Side-chain replacements in a minibinder for a phage tail assembly protein

The surface covered by the binder is mostly helical, a patch of methionines and leucines bordered by polar and charged side chains. It belongs to a phage tail assembly protein from Rhodocyclales, and the sequence here may be a single domain. All structures and binding outcomes below are computed, and none has been measured.

Target: MDTKTITLETPLPRGETKIDSLTLRKPNVGALRGVSLRALLDMEANAIATVLPRISEPCLVAAEINTMAAPDLLQTGMVIAGFFLPREALAEANASVGSLT

Starting binder: SAKELAVYVAKKPIEALIEALLAELDKKDKKDKEVKKKKKIAKEALKKLEKADSAKELKNVLKDLESVVPPSYKKFYNDILKFVKAIMNQ

The 90-residue binder meets the target mainly through helices 1 and 4. Each variant is made from the running best, initially this starting design, and compared with it.

So here is the prediction for D79V: it binds the target far worse. Binder Asp79, in helix 4, hydrogen-bonds to target Gln75, whereas the variant cannot be placed reliably on the target. Valine has no polar group and its branched shape suits helices poorly, either of which might matter.

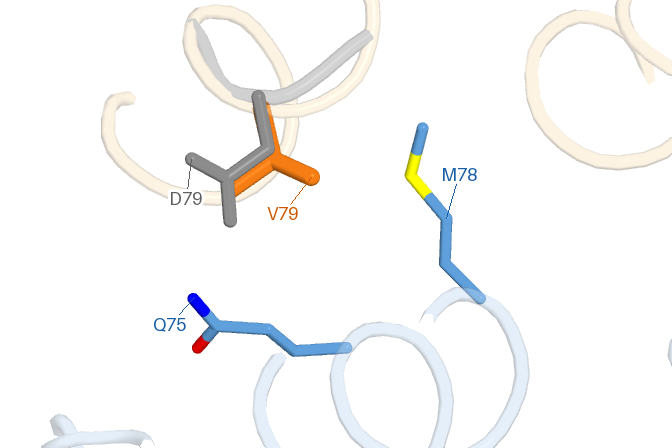
D79V near target Gln75 and Met78, with the variant laid onto the earlier design's pose, the old side chain gray, the new one orange and target residues blue. These views use one predicted model apiece and draw its polar contacts as dashes; some don't hold up in repeat predictions, and the text doesn't count them.

With K12R+Y73I, predicted binding deteriorates sharply. Binder Lys12, in helix 1, rests against target Leu41 and forms a salt bridge with Asp42, while binder Tyr73, in helix 4, lies on target Pro71. Arginine keeps the charge and isoleucine removes the ring, but with no dependable model of the complex, neither can be singled out.

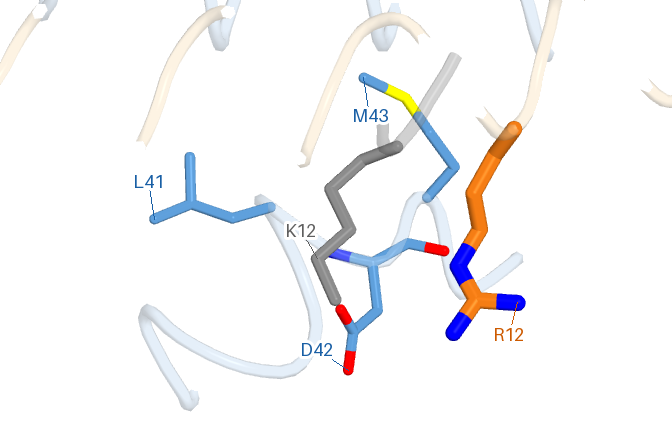
K12R beside target Leu41, Asp42 and Met43.

The expectation is that F76Y+N89S strengthens binding. In helix 4, binder Tyr76 touches target Met43, Leu74, Gln75 and Met78, just as phenylalanine does. Ser89 grazes target Glu92, where asparagine has no lasting contact. These small differences do not explain the gain, and both replacements enter the running best.

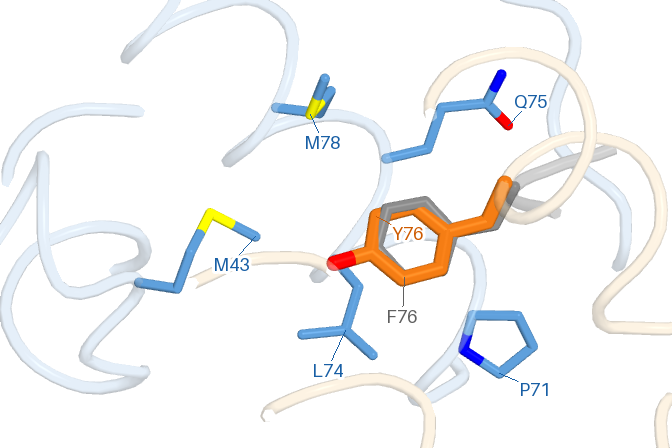
F76Y among target Met43, Pro71, Leu74, Gln75 and Met78.

The predicted verdict on K82L is steady binding. Binder Lys82, in helix 4, has no consistent partner, while leucine reaches target Val97. Binder Lys75 meanwhile loses a hydrogen bond to the backbone of target Thr7, perhaps offsetting the new hydrophobic contact. Lys82 stays.

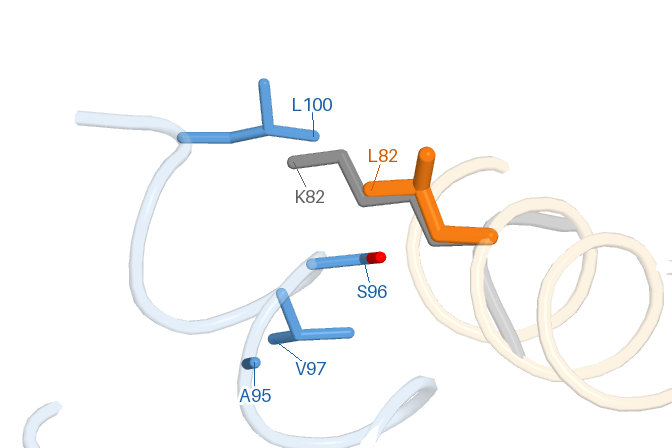
K82L near target Ala95, Ser96, Val97 and Leu100.

The S72A variant is predicted to bind about the same. Binder Ser72, in helix 4, only brushes target Glu9 and Pro71, and alanine settles against Pro71. The hydroxyl seems to contribute little, and the replacement is not kept.

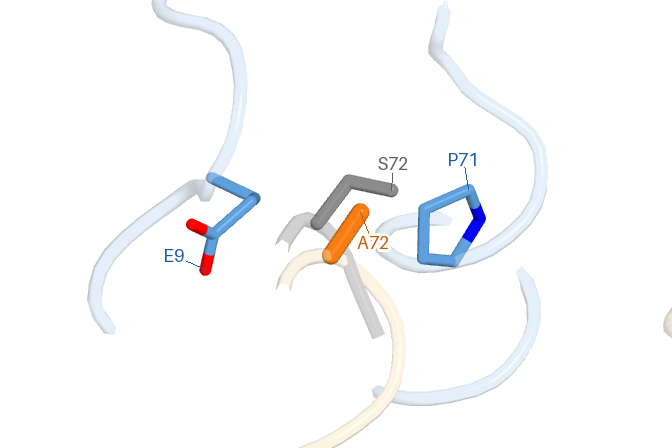
S72A beside target Glu9 and Pro71.

With A2L, modelled binding holds steady. At the start of helix 1, binder Ala2 touches target Ala89, and leucine touches Pro86 instead. The larger side chain apparently just trades one peripheral contact for another, so Ala2 remains.

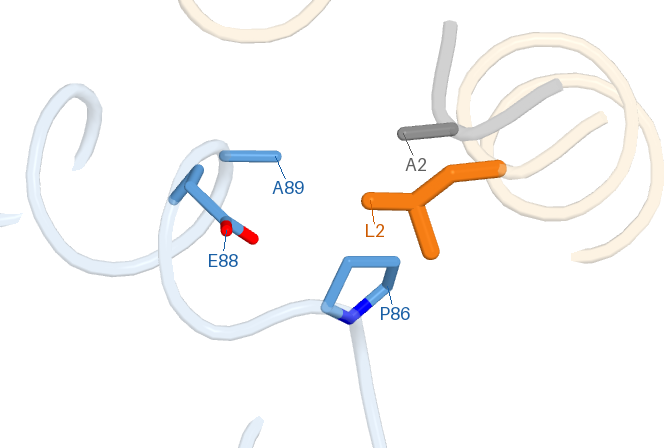
A2L near target Pro86, Glu88 and Ala89.

Y76F+Q90R is expected to weaken binding. Binder Phe76 keeps target Met43, Leu74 and Met78 but loses Gln75, and the bond from binder Lys75 to target Thr7 disappears. At the binder's tail, Arg90 skims target Glu92, as glutamine does, and also Ala95. Together with F76Y+N89S, this suggests that tyrosine suits the partly polar site, though neither variant isolates it.

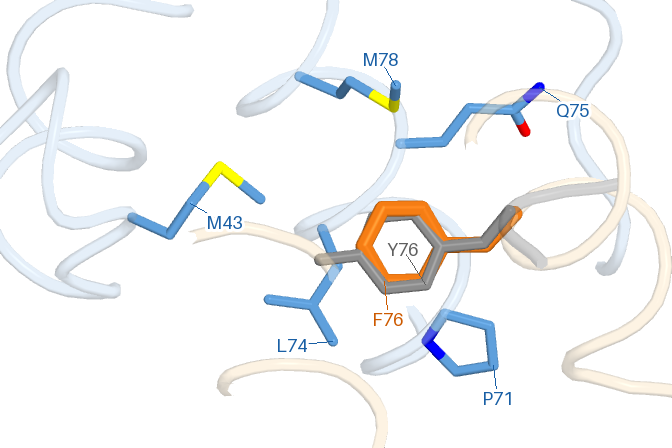
Y76F among target Met43, Pro71, Leu74, Gln75 and Met78.

For S72D, the computed verdict is little change. Aspartate rests on target Pro71, which binder Ser72 scarcely reaches, and binder Ser89 gains a hydrogen bond to target Glu92. Position 72 appears to tolerate small side chains, charged or not, and serine stays.

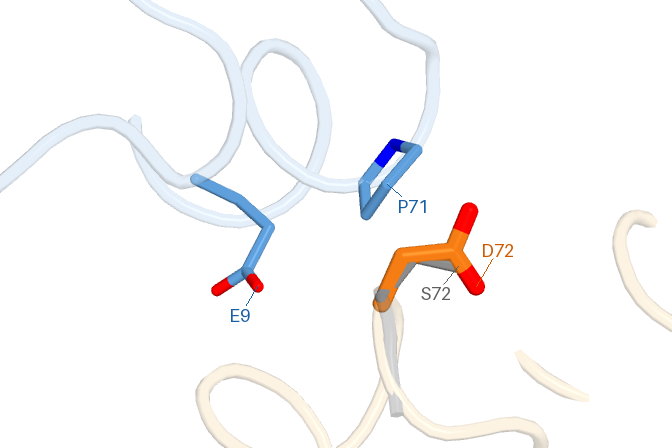
S72D beside target Glu9 and Pro71.

The K75Q variant binds about as well in the prediction. Binder Lys75, in helix 4, forms a salt bridge with target Glu9 and a hydrogen bond to the Thr7 backbone. Glutamine keeps that hydrogen bond and exchanges Glu9 for contact with target Gln75. The salt bridge therefore looks dispensable, although lysine is retained.

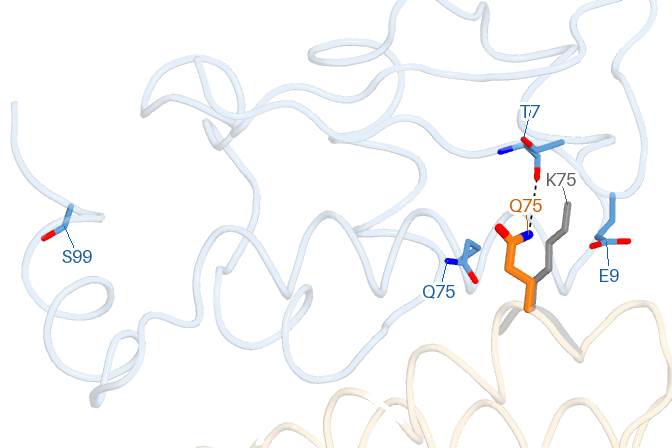
K75Q near target Thr7, Glu9, Gln75 and Ser99.

With D79E+I80V, predicted binding stays level. Binder Glu79 gives up aspartate's hydrogen bond to target Gln75 for a salt bridge with target Lys4, while the smaller Val80 still touches target Met78, as isoleucine does. The binder shifts on the target, apparently to an equivalent fit, and neither replacement is kept.

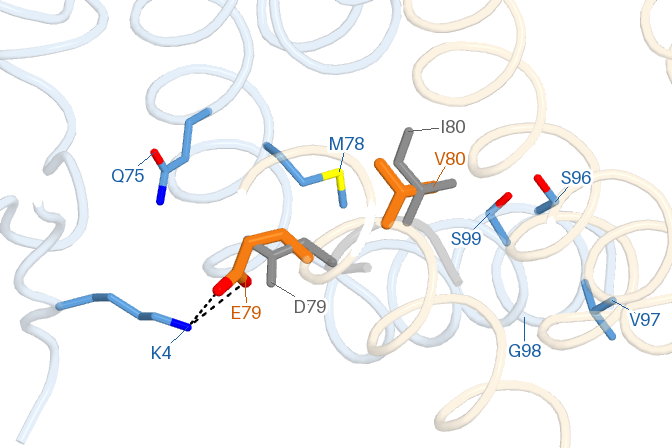
D79E+I80V near target Lys4, Gln75, Met78 and Val97.

D79K is expected to leave binding unchanged. Lysine replaces the hydrogen bond of binder Asp79 with packing against target Ile6, Gln75 and Val79. Since even a reversed charge is tolerated, this site does not seem to need an acid. The running best stands.

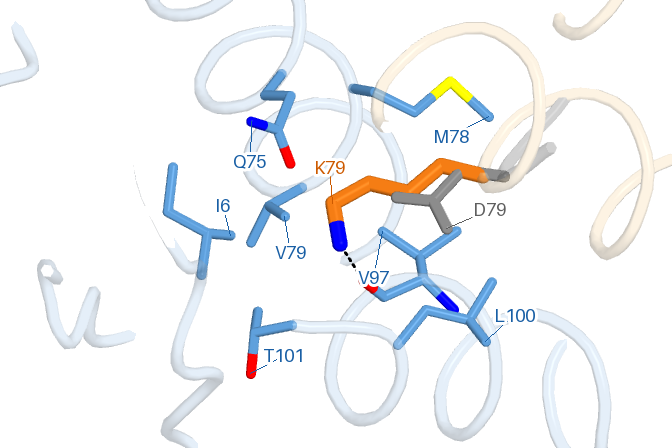
D79K among target Ile6, Gln75, Met78 and Val79.

The modelled verdict on L5R is steady binding. Binder Leu5, in helix 1, lies on target Pro86, while arginine reaches Leu90 and Ala93. Its long hydrocarbon stem may substitute for leucine's packing, but leucine stays.

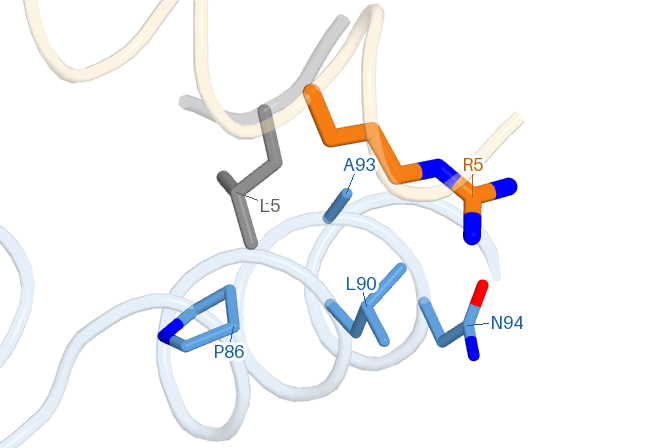
L5R near target Pro86, Leu90, Ala93 and Asn94.

The S72I+Y73L variant is predicted to bind far worse. Binder Ser72 and Tyr73 both sit by target Pro71, and replacing them leaves no trustworthy binding arrangement. Aromatic rings stack well on proline, so losing tyrosine is a plausible cause, but the bulkier Ile72 could also interfere.

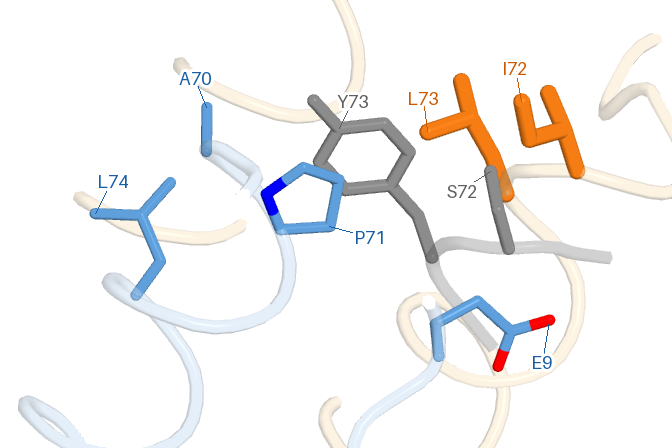
S72I+Y73L near target Glu9, Ala70, Pro71 and Leu74.

With D79Q, computed binding improves. Binder Asp79 hydrogen-bonds to target Gln75; glutamine bonds to that residue's backbone and also packs against it and Met78. A long, neutral, polar side chain may suit this boundary between polar and oily surface better than valine or the charged residues. Gln79 joins the running best.

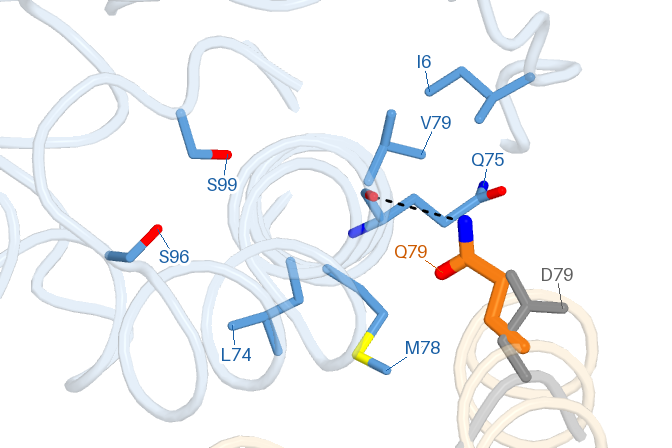
D79Q near target Leu74, Gln75, Met78 and Val79.

P13F is expected to strengthen binding. Binder Pro13, in helix 1, touches target Met43 and Met78, and phenylalanine keeps both while reaching Ala81. Binder Leu5 gains target Leu85, Ala16 gains Met43, and Tyr8 hydrogen-bonds to Asp42, although binder Gln79 loses its backbone bond. The ring probably fills the hydrophobic patch more fully, and removing proline may also regularize the helix. Phe13 is carried forward.

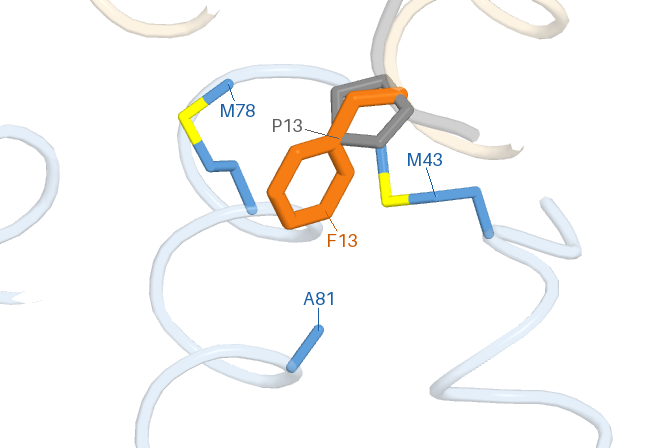
P13F against target Met43, Met78 and Ala81.

For K12L+Y73F, the predicted verdict is much worse binding. Binder position 12 loses its charge and moves from target Asp42 to Leu41, and binder Tyr8 loses its bond to Asp42. Phe73 keeps tyrosine's contacts with target Pro71 and Leu74. The contacts point toward the Asp42 site, but the missing hydroxyl cannot be excluded, since every variant replacing Tyr73 fares badly.

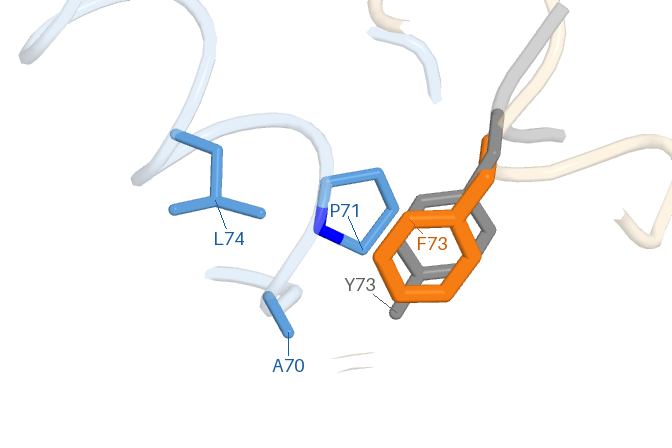
Y73F beside target Ala70, Pro71 and Leu74.

The L5W+F83S variant binds far worse in the prediction. Binder Trp5 keeps leucine's contacts with target Leu85 and Pro86 and adds Leu41. In helix 4, binder Phe83 packs against target Leu85, Ala93 and Val97, with a backbone hydrogen bond to Ser96; serine retains none of this, and binder Ile80 loses target Met78. Removing the phenylalanine ring is the likelier cause, though tryptophan is not tested alone.

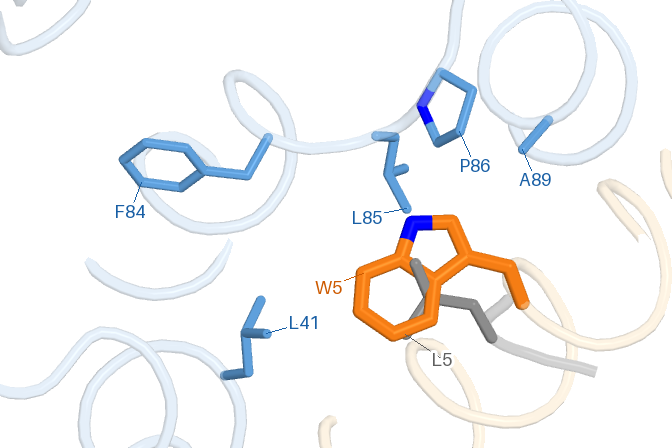
L5W near target Leu41, Phe84, Leu85, Pro86 and Ala89.

The best design overall carries P13F+F76Y+D79Q+N89S. It is predicted to bind far better than the start, with a confidently modelled interface.

Final binder: SAKELAVYVAKKFIEALIEALLAELDKKDKKDKEVKKKKKIAKEALKKLEKADSAKELKNVLKDLESVVPPSYKKYYNQILKFVKAIMSQ

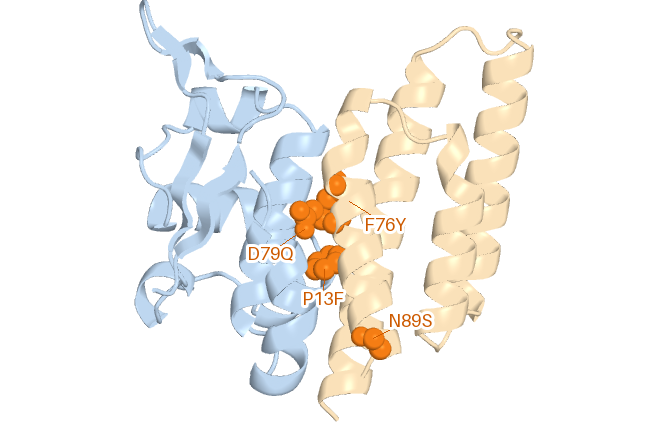
The final complex, with the target pale blue, the binder pale orange and side chains that differ from the start as orange spheres.

The predictions favor aromatic side chains over this target's hydrophobic patch: binder Phe13 on Met43, Met78 and Ala81, Tyr76 on Met43, Leu74 and Met78, and Phe83 on Leu85, Ala93 and Val97. Of these, only Phe13 is supported by a single replacement. At binder position 79 they favor glutamine, which in the final model packs against target Met78 and Leu100.

They also favor keeping binder Tyr73 on target Pro71 and Leu74, and Lys12 and Tyr8 by target Asp42, though the evidence comes from paired replacements and Tyr8 is never varied. Binder positions 2, 5, 72, 75 and 82 accept the single replacements tried without predicted gain. The changes to avoid are valine at 79 and, less certainly, replacing Lys12 or Tyr73 or shrinking Phe83.